# Mutating a nanobody against the transcriptional activator AllS

The target is the HTH-type transcriptional activator AllS from Gammaproteobacteria.

Target sequence (possibly a single domain): MKANSDELITFVTVVENGSFSRAAERLGQANSVVSRTVKKLENKLGVTLLNRTTRQISLTQEGKTISARCKRC

Starting nanobody (both chains are numbered sequentially): QVQLVESGGGSVQAGGSLRLSCAASGQTSSILGYGWFRQAPGKEREGVAALTTIFGTPYYADSVKGRFTVSLDNAKNTVYLQMNSLKPEDTALYYCAAQTGITEDKLKAEYYQYWGQGTQVTVSA

Predicted structure:
């Protein structure tokens, strides 16, 4: 089973809002659920999409590609 | 690797308009957001407007909402700040900035890695 729409929406919401906690708030989910959903997506795809650094989220090239393809999700 | 060059500053009377431009060059594909910041003499630098590159979502400081518009021309890698209804309080050195990460607060200068040299905007009464 590959990525589903809920996992992609969760990932895009994290990217759009710049934080897991802000995305969790927008989605009405716990922070742990959002984090786990993004990890599940990455595991399904076999790639890393983002990294947390100091106070920001960076996107890998795969993360940028998927974000761009899901712009209209 | 990213260079930012601002232009379009100048002097204008209160109520007037100016359009600032910021041309980005170098590894522009790495940029995830642009911001406009300003610093008046004796004041701290403050965020004015920002825009994300993936979704084009704009963000504004309360002091400029409804008067300023940020936009991006992806083909030219150029970000704009349209400033309308200018007030003397808008007088400042305006900086363009770029970030390679995604952050919760788009108007915090500490989250921006690349900075232009600034362009002066002077609004006389």

All structures and outcomes here are computed predictions rather than measurements, so real binding may differ.

## Trial 1: S29N and G101N

The starting nanobody is the first template. Its S29 in CDR1 grazes target K64, and G101 in CDR3 lightly touches target Q56 and I57. Both become asparagine.

The variant ranks lower and is dropped. It cannot be placed reliably on the target, so there are no contacts to show which mutation is responsible.

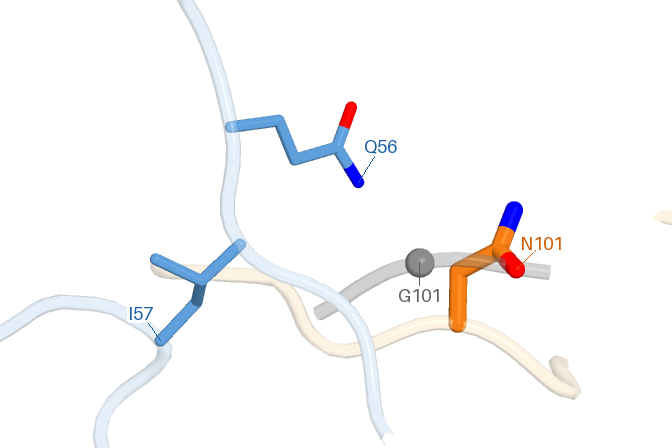
G101N beside target Q56 and I57, with the old side chain in gray, the new one in orange and target residues in blue. In every panel, a dashed line is a polar contact in that particular model; the text follows the consensus of the predictions, so the two can differ.

## Trial 2: S29R, F55T and E110D

Binder F55 in CDR2 rests against target V12, V15, E16 and K71. Binder S29 and E110 only brush target K64 and R55, respectively.

The modelled interface deteriorates, and the template stays. No dependable binding mode emerges. Threonine may be too short to cover the surface under the phenyl ring, though the other mutations could also matter.

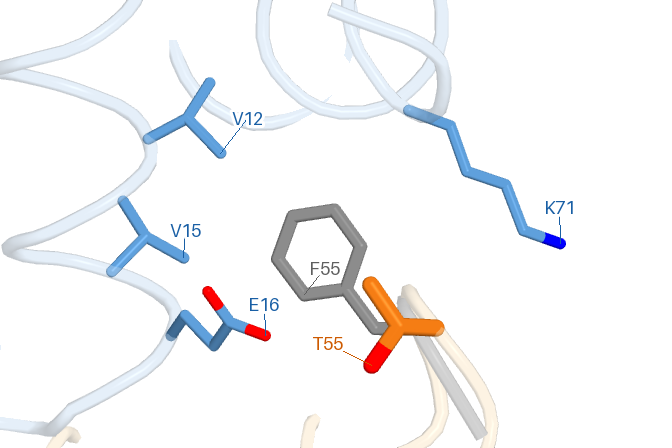
F55T overlaid on the template's pose, with target V12, V15, E16 and K71.

## Trial 3: Y59F, I102L and Q113M

Binder I102 in CDR3 sits against target V15 and G18, and its backbone hydrogen-bonds to that of target I57. Binder Y59 has marginal contact with target E16, as binder Q113 does with target Q56.

This combination ranks lower and is set aside. Its position on the target is uncertain, which leaves the cause unexplained.

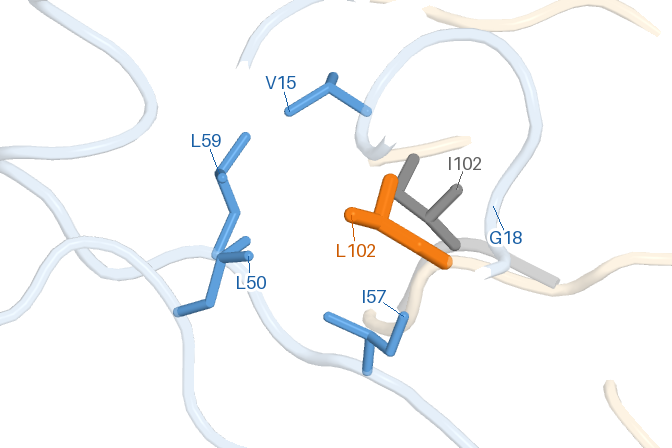
I102L among target V15, G18, L50, I57 and L59.

## Trial 4: G101P, I102A and Q113G

These mutations all fall in CDR3. Binder I102 lies on target V15 and G18, while binder G101 and Q113 both skim target Q56.

The ranking hardly moves, so the template is kept. A102 loses the side-chain packing but retains the backbone bond to target I57, P101 presses on target Q56, and G113 makes no lasting contact. In CDR2, T52 gains a hydrogen bond to target E16 and I54 reaches target V15. These gains may offset the smaller side chain at 102.

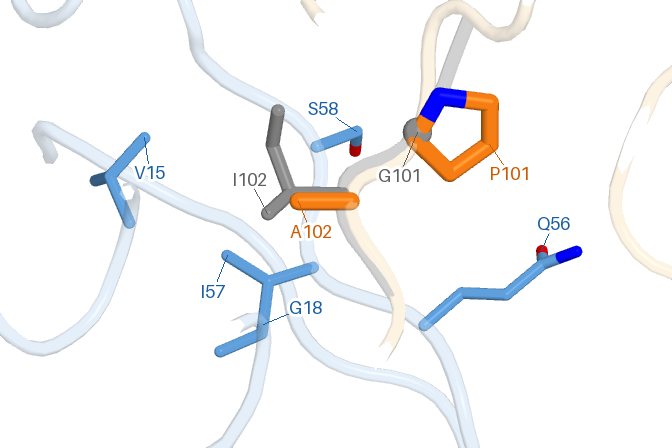
I102A and G101P with target V15, G18, Q56, I57 and S58.

## Trial 5: I102L

Binder I102, which contacts target V15 and G18, now becomes leucine with no other mutation.

The result is about level with the template, which stays. L102 keeps the backbone bond and lies against target V15 and I57, while binder Y111 loses target R55. Since leucine alone is tolerated, the drop in trial 3 probably involves Y59F, Q113M or the combination.

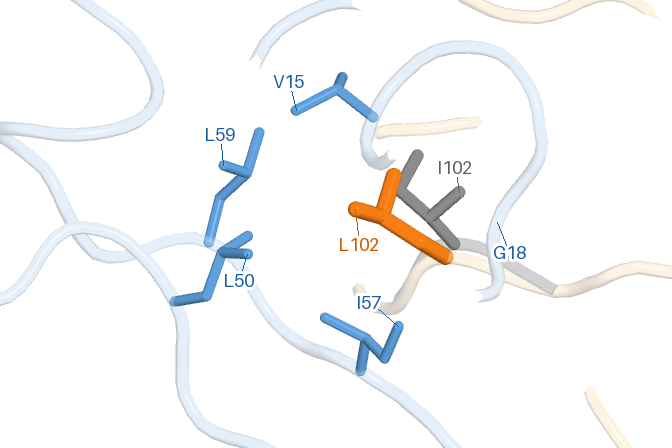
I102L with target V15, G18, L50, I57 and L59.

## Trial 6: S30Y

Binder S30 in CDR1, in glancing contact with target K64, is replaced by a much larger tyrosine.

The modelled interface is essentially unchanged, and the mutation is not kept. Y30 still only grazes target K64, so the added bulk seems to find nothing useful to cover.

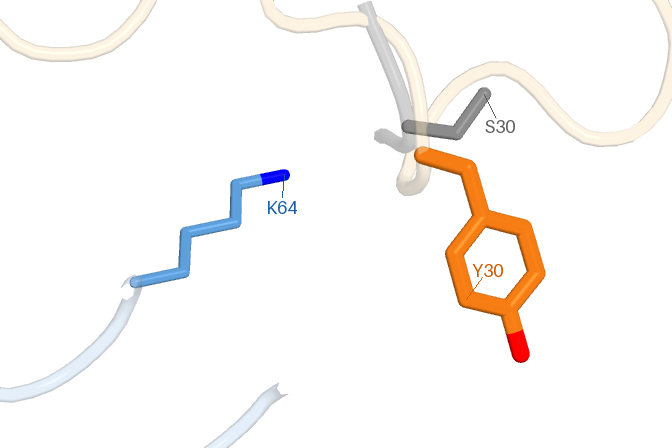
S30Y next to target K64.

## Trial 7: F55L, G101A and K108A

Binder F55 covers target V12, V15, E16 and K71, and binder G101 just reaches target Q56 and I57. K108 in CDR3 has no persistent target contact.

The modelled interface improves, and this variant becomes the template. L55 nestles against target V12 and E16, with a backbone hydrogen bond to E16. A101 meets target Q56 and S58, while A108 stays out of contact.

The contacts of binder T52 with target E16 and binder I54 with target V15 return from trial 4. Both trials replace G101, so a less flexible CDR3 may help seat the binder, but no mutation here can be credited alone.

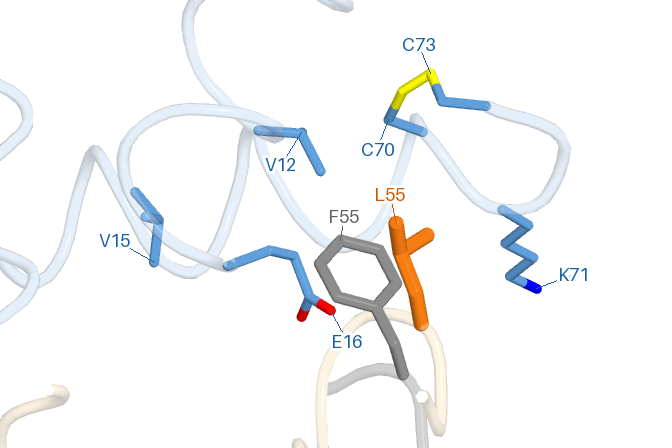
F55L with target V12, V15, E16, C70, K71 and C73.

## Trial 8: E104T

In the new template, E104 in CDR3 hydrogen-bonds to target S19 and forms a salt bridge with target R22. Threonine is shorter and uncharged.

The mutant ranks lower, so glutamate stays. T104 touches target R22 but makes neither polar interaction, which suggests that charge and reach matter here. Binder T57 also loses a hydrogen bond to target E16, and binder I102 slips off target V15.

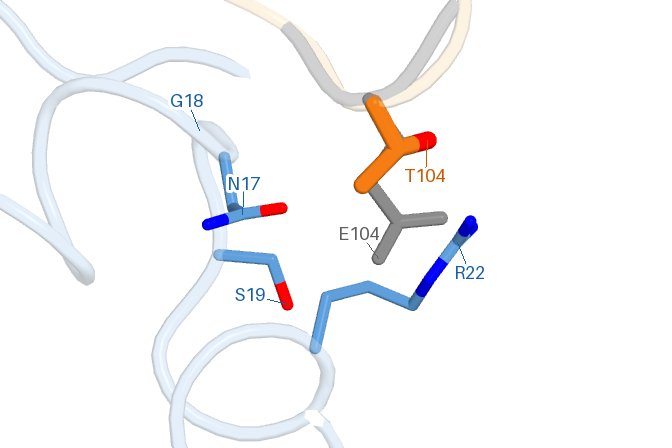
E104T near target N17, G18, S19 and R22.

## Trial 9: L55K

Lysine replaces binder L55, which lies against target V12 and E16.

The two designs rank about equally, and leucine is retained. K55 preserves the packing and backbone bond, and it also reaches target C73, hydrogen-bonding to its backbone. Lysine's aliphatic stem probably stands in for leucine, while the extra bond brings no evident benefit.

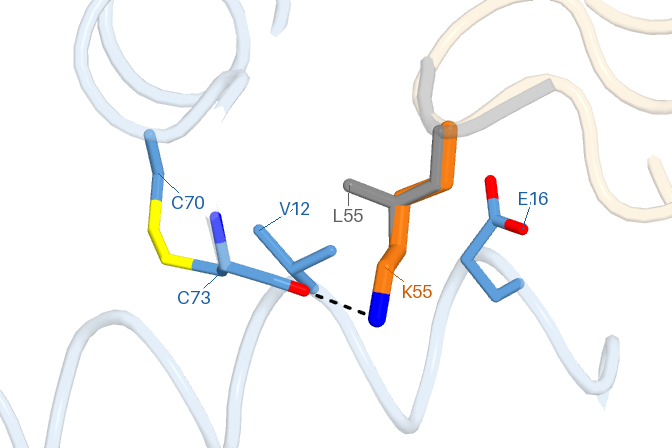
L55K with target V12, E16, C70 and C73.

## Trial 10: K106G

Binder K106 in CDR3 donates a hydrogen bond to the backbone of target E16. Glycine removes the side chain.

The modelled interface deteriorates, and K106 is kept. G106 has no stable contact, binder I54 loses target V15 and S67, and binder T57 loses target E16. New contacts from binder L32 to target V15 and binder E104 to target R22 do not compensate. The lysine may anchor the binder at the end of this target helix.

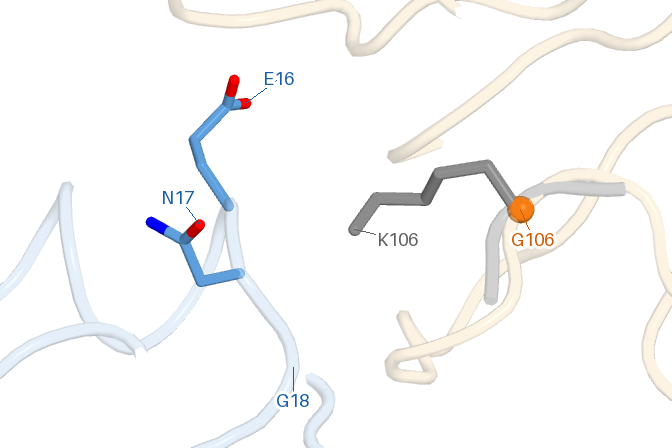
K106G beside target E16, N17 and G18.

## Trial 11: I102M

Binder I102, resting on target V15 and G18 and backbone-bonded to target I57, becomes methionine.

This variant ranks higher and takes over as the template. M102 keeps those contacts and adds target E16, probably because a longer, unbranched chain follows this surface better than isoleucine or leucine.

Elsewhere, binder S30 gains a hydrogen bond to target K64, L32 replaces I54 as a binder contact for target V15, and binder T57 loses its bond to target E16.

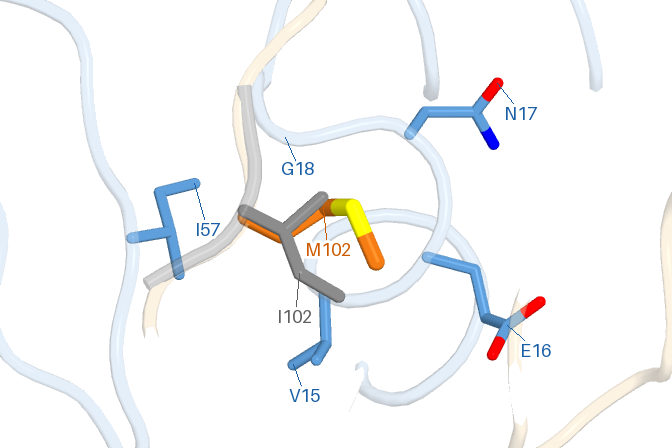
I102M with target V15, E16, N17, G18 and I57.

## Trial 12: I54L, A101G and K106R

Binder I54 contacts target V12, E16 and S67, and binder A101 sits against target Q56 and S58. Binder K106 bonds to the backbone of target E16 and N17.

Conservative as the mutations look, the design ranks far lower and is discarded. It has no reliable placement. Altering these contact points together may disturb a close fit, but their effects cannot be separated.

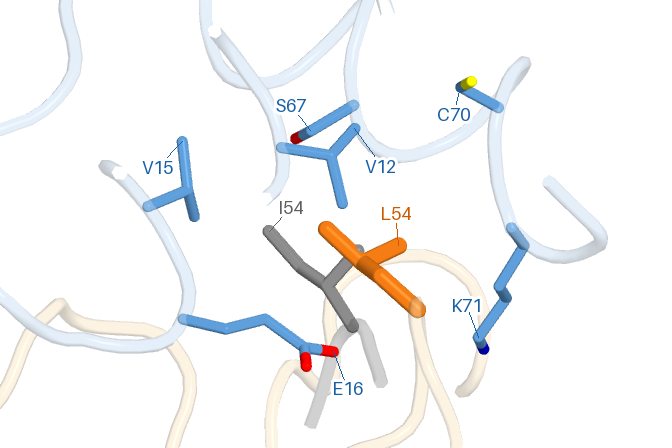
I54L among target V12, V15, E16, S67, C70 and K71.

## Trial 13: L32I, E104I and Y111G

L32 in CDR1 lies on target V15 and L59. Binder E104 engages target S19 and R22, and binder Y111 leans on target Q56.

The modelled interface deteriorates sharply, leaving the template in place. The prediction settles on no clear arrangement. Losing the glutamate likely contributes, given trial 8, and removing the tyrosine ring may add to the cost.

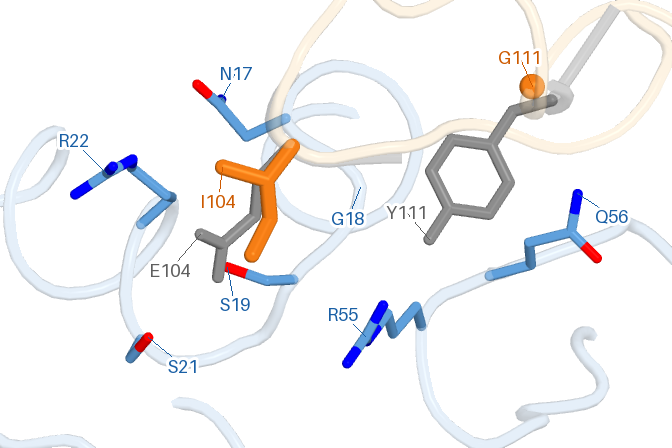
E104I and Y111G overlaid on the template's pose, with target residues including S19, R22, R55 and Q56.

## Trial 14: I54K, M102R and T103Y

Binder I54 touches target V12, E16 and S67, while binder M102 covers target V15, E16 and G18. Its neighbour T103 rests on target Q56.

The variant ranks much lower and is not kept. Its docking is uncertain. A plausible cause is the cost of burying charged groups against the target's valines, although the bulky tyrosine could also interfere.

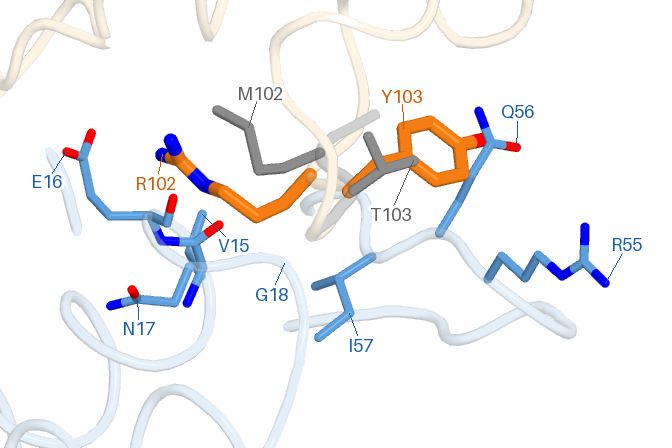
M102R and T103Y overlaid on the template's pose, with target residues including V15, G18, Q56 and I57.

## Trial 15: L32R and L55Y

Both mutations replace binder leucines: L32 contacts target V15 and L59, and L55 contacts target V12 and E16.

The design falls far below the template, which stands. No convincing complex is predicted. Arginine probably suits the nonpolar surface poorly, and tyrosine may fit less well than a flexible chain, but neither is tested alone.

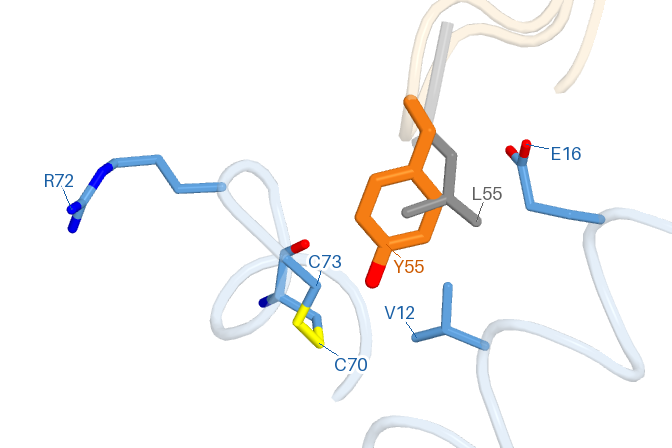
L55Y overlaid on the template's pose, with target V12, E16, C70, R72 and C73.

## Trial 16: T57Y and M102K

Binder T57 in CDR2 now only brushes target E16, whereas binder M102 lies across target V15, E16 and G18.

The modelled interface deteriorates badly, and the pair is dropped. The binder again lacks a well-defined position. As in trial 14, a positive charge at 102 is a suspect, though T57Y may share the blame.

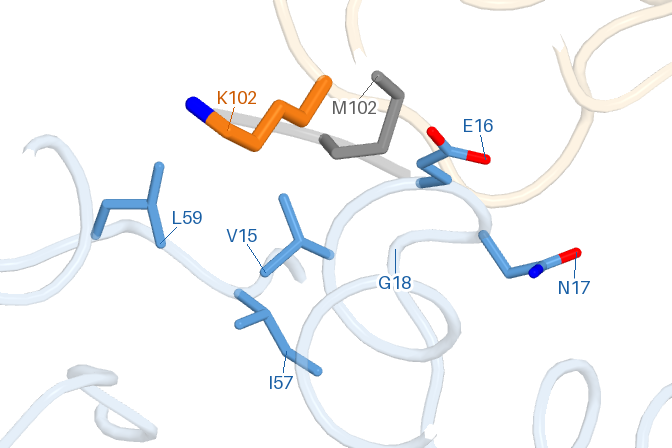
M102K with target V15, E16, N17, G18, I57 and L59.

## Trial 17: S30D and T103S

Binder S30 hydrogen-bonds to target K64, and binder T103 sits against target Q56.

The pair ranks higher and is carried forward. D30 forms a salt bridge with target K64, while S103 only skims target N17, G18, R55 and Q56. Binder A101 gains a backbone hydrogen bond to target Q56, binder T57 regains target E16, and target V15 trades binder L32 for I54. Charge pairing is a plausible reason for the gain, but the smaller serine may also let CDR3 settle.

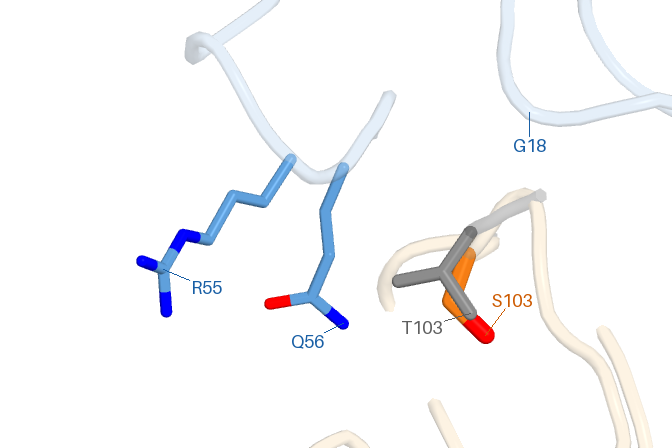
T103S beside target G18, R55 and Q56.

## What the predictions favor

The best design is that of trial 17, carrying S30D, F55L, G101A, I102M, T103S and K108A. It ranks far higher than the start, with a confidently predicted interface.

Final sequence: QVQLVESGGGSVQAGGSLRLSCAASGQTSDILGYGWFRQAPGKEREGVAALTTILGTPYYADSVKGRFTVSLDNAKNTVYLQMNSLKPEDTALYYCAAQTAMSEDKLAAEYYQYWGQGTQVTVSA

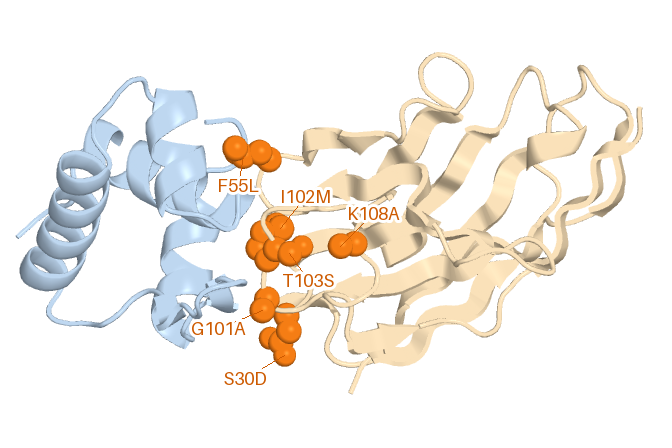
The final complex, with the target in pale blue, the binder in pale orange and side chains that differ from the start as orange spheres.

Against the target's V12, V15 and E16, the predictions favor aliphatic binder side chains: I54, L55 (lysine is also tolerated) and M102, the only gain shown by a single mutation. Binder T52 and T57 add hydrogen bonds to target E16.

Along the target's R55 to L59 stretch, binder residue 102 pairs its backbone with target I57, supported by the binder's small A101, aromatic Y111 and nonpolar L32. Around this core, the predictions favor binder E104 facing target S19 and R22, binder K106 at the backbone of target E16, and probably an acidic residue at binder position 30 opposite target K64.

The clearest mutations to avoid are those that strip the long, charged side chains from binder E104 or K106. Positive charges at binder positions 32, 54 and 102 also look unfavorable, though that evidence comes only from combined mutations.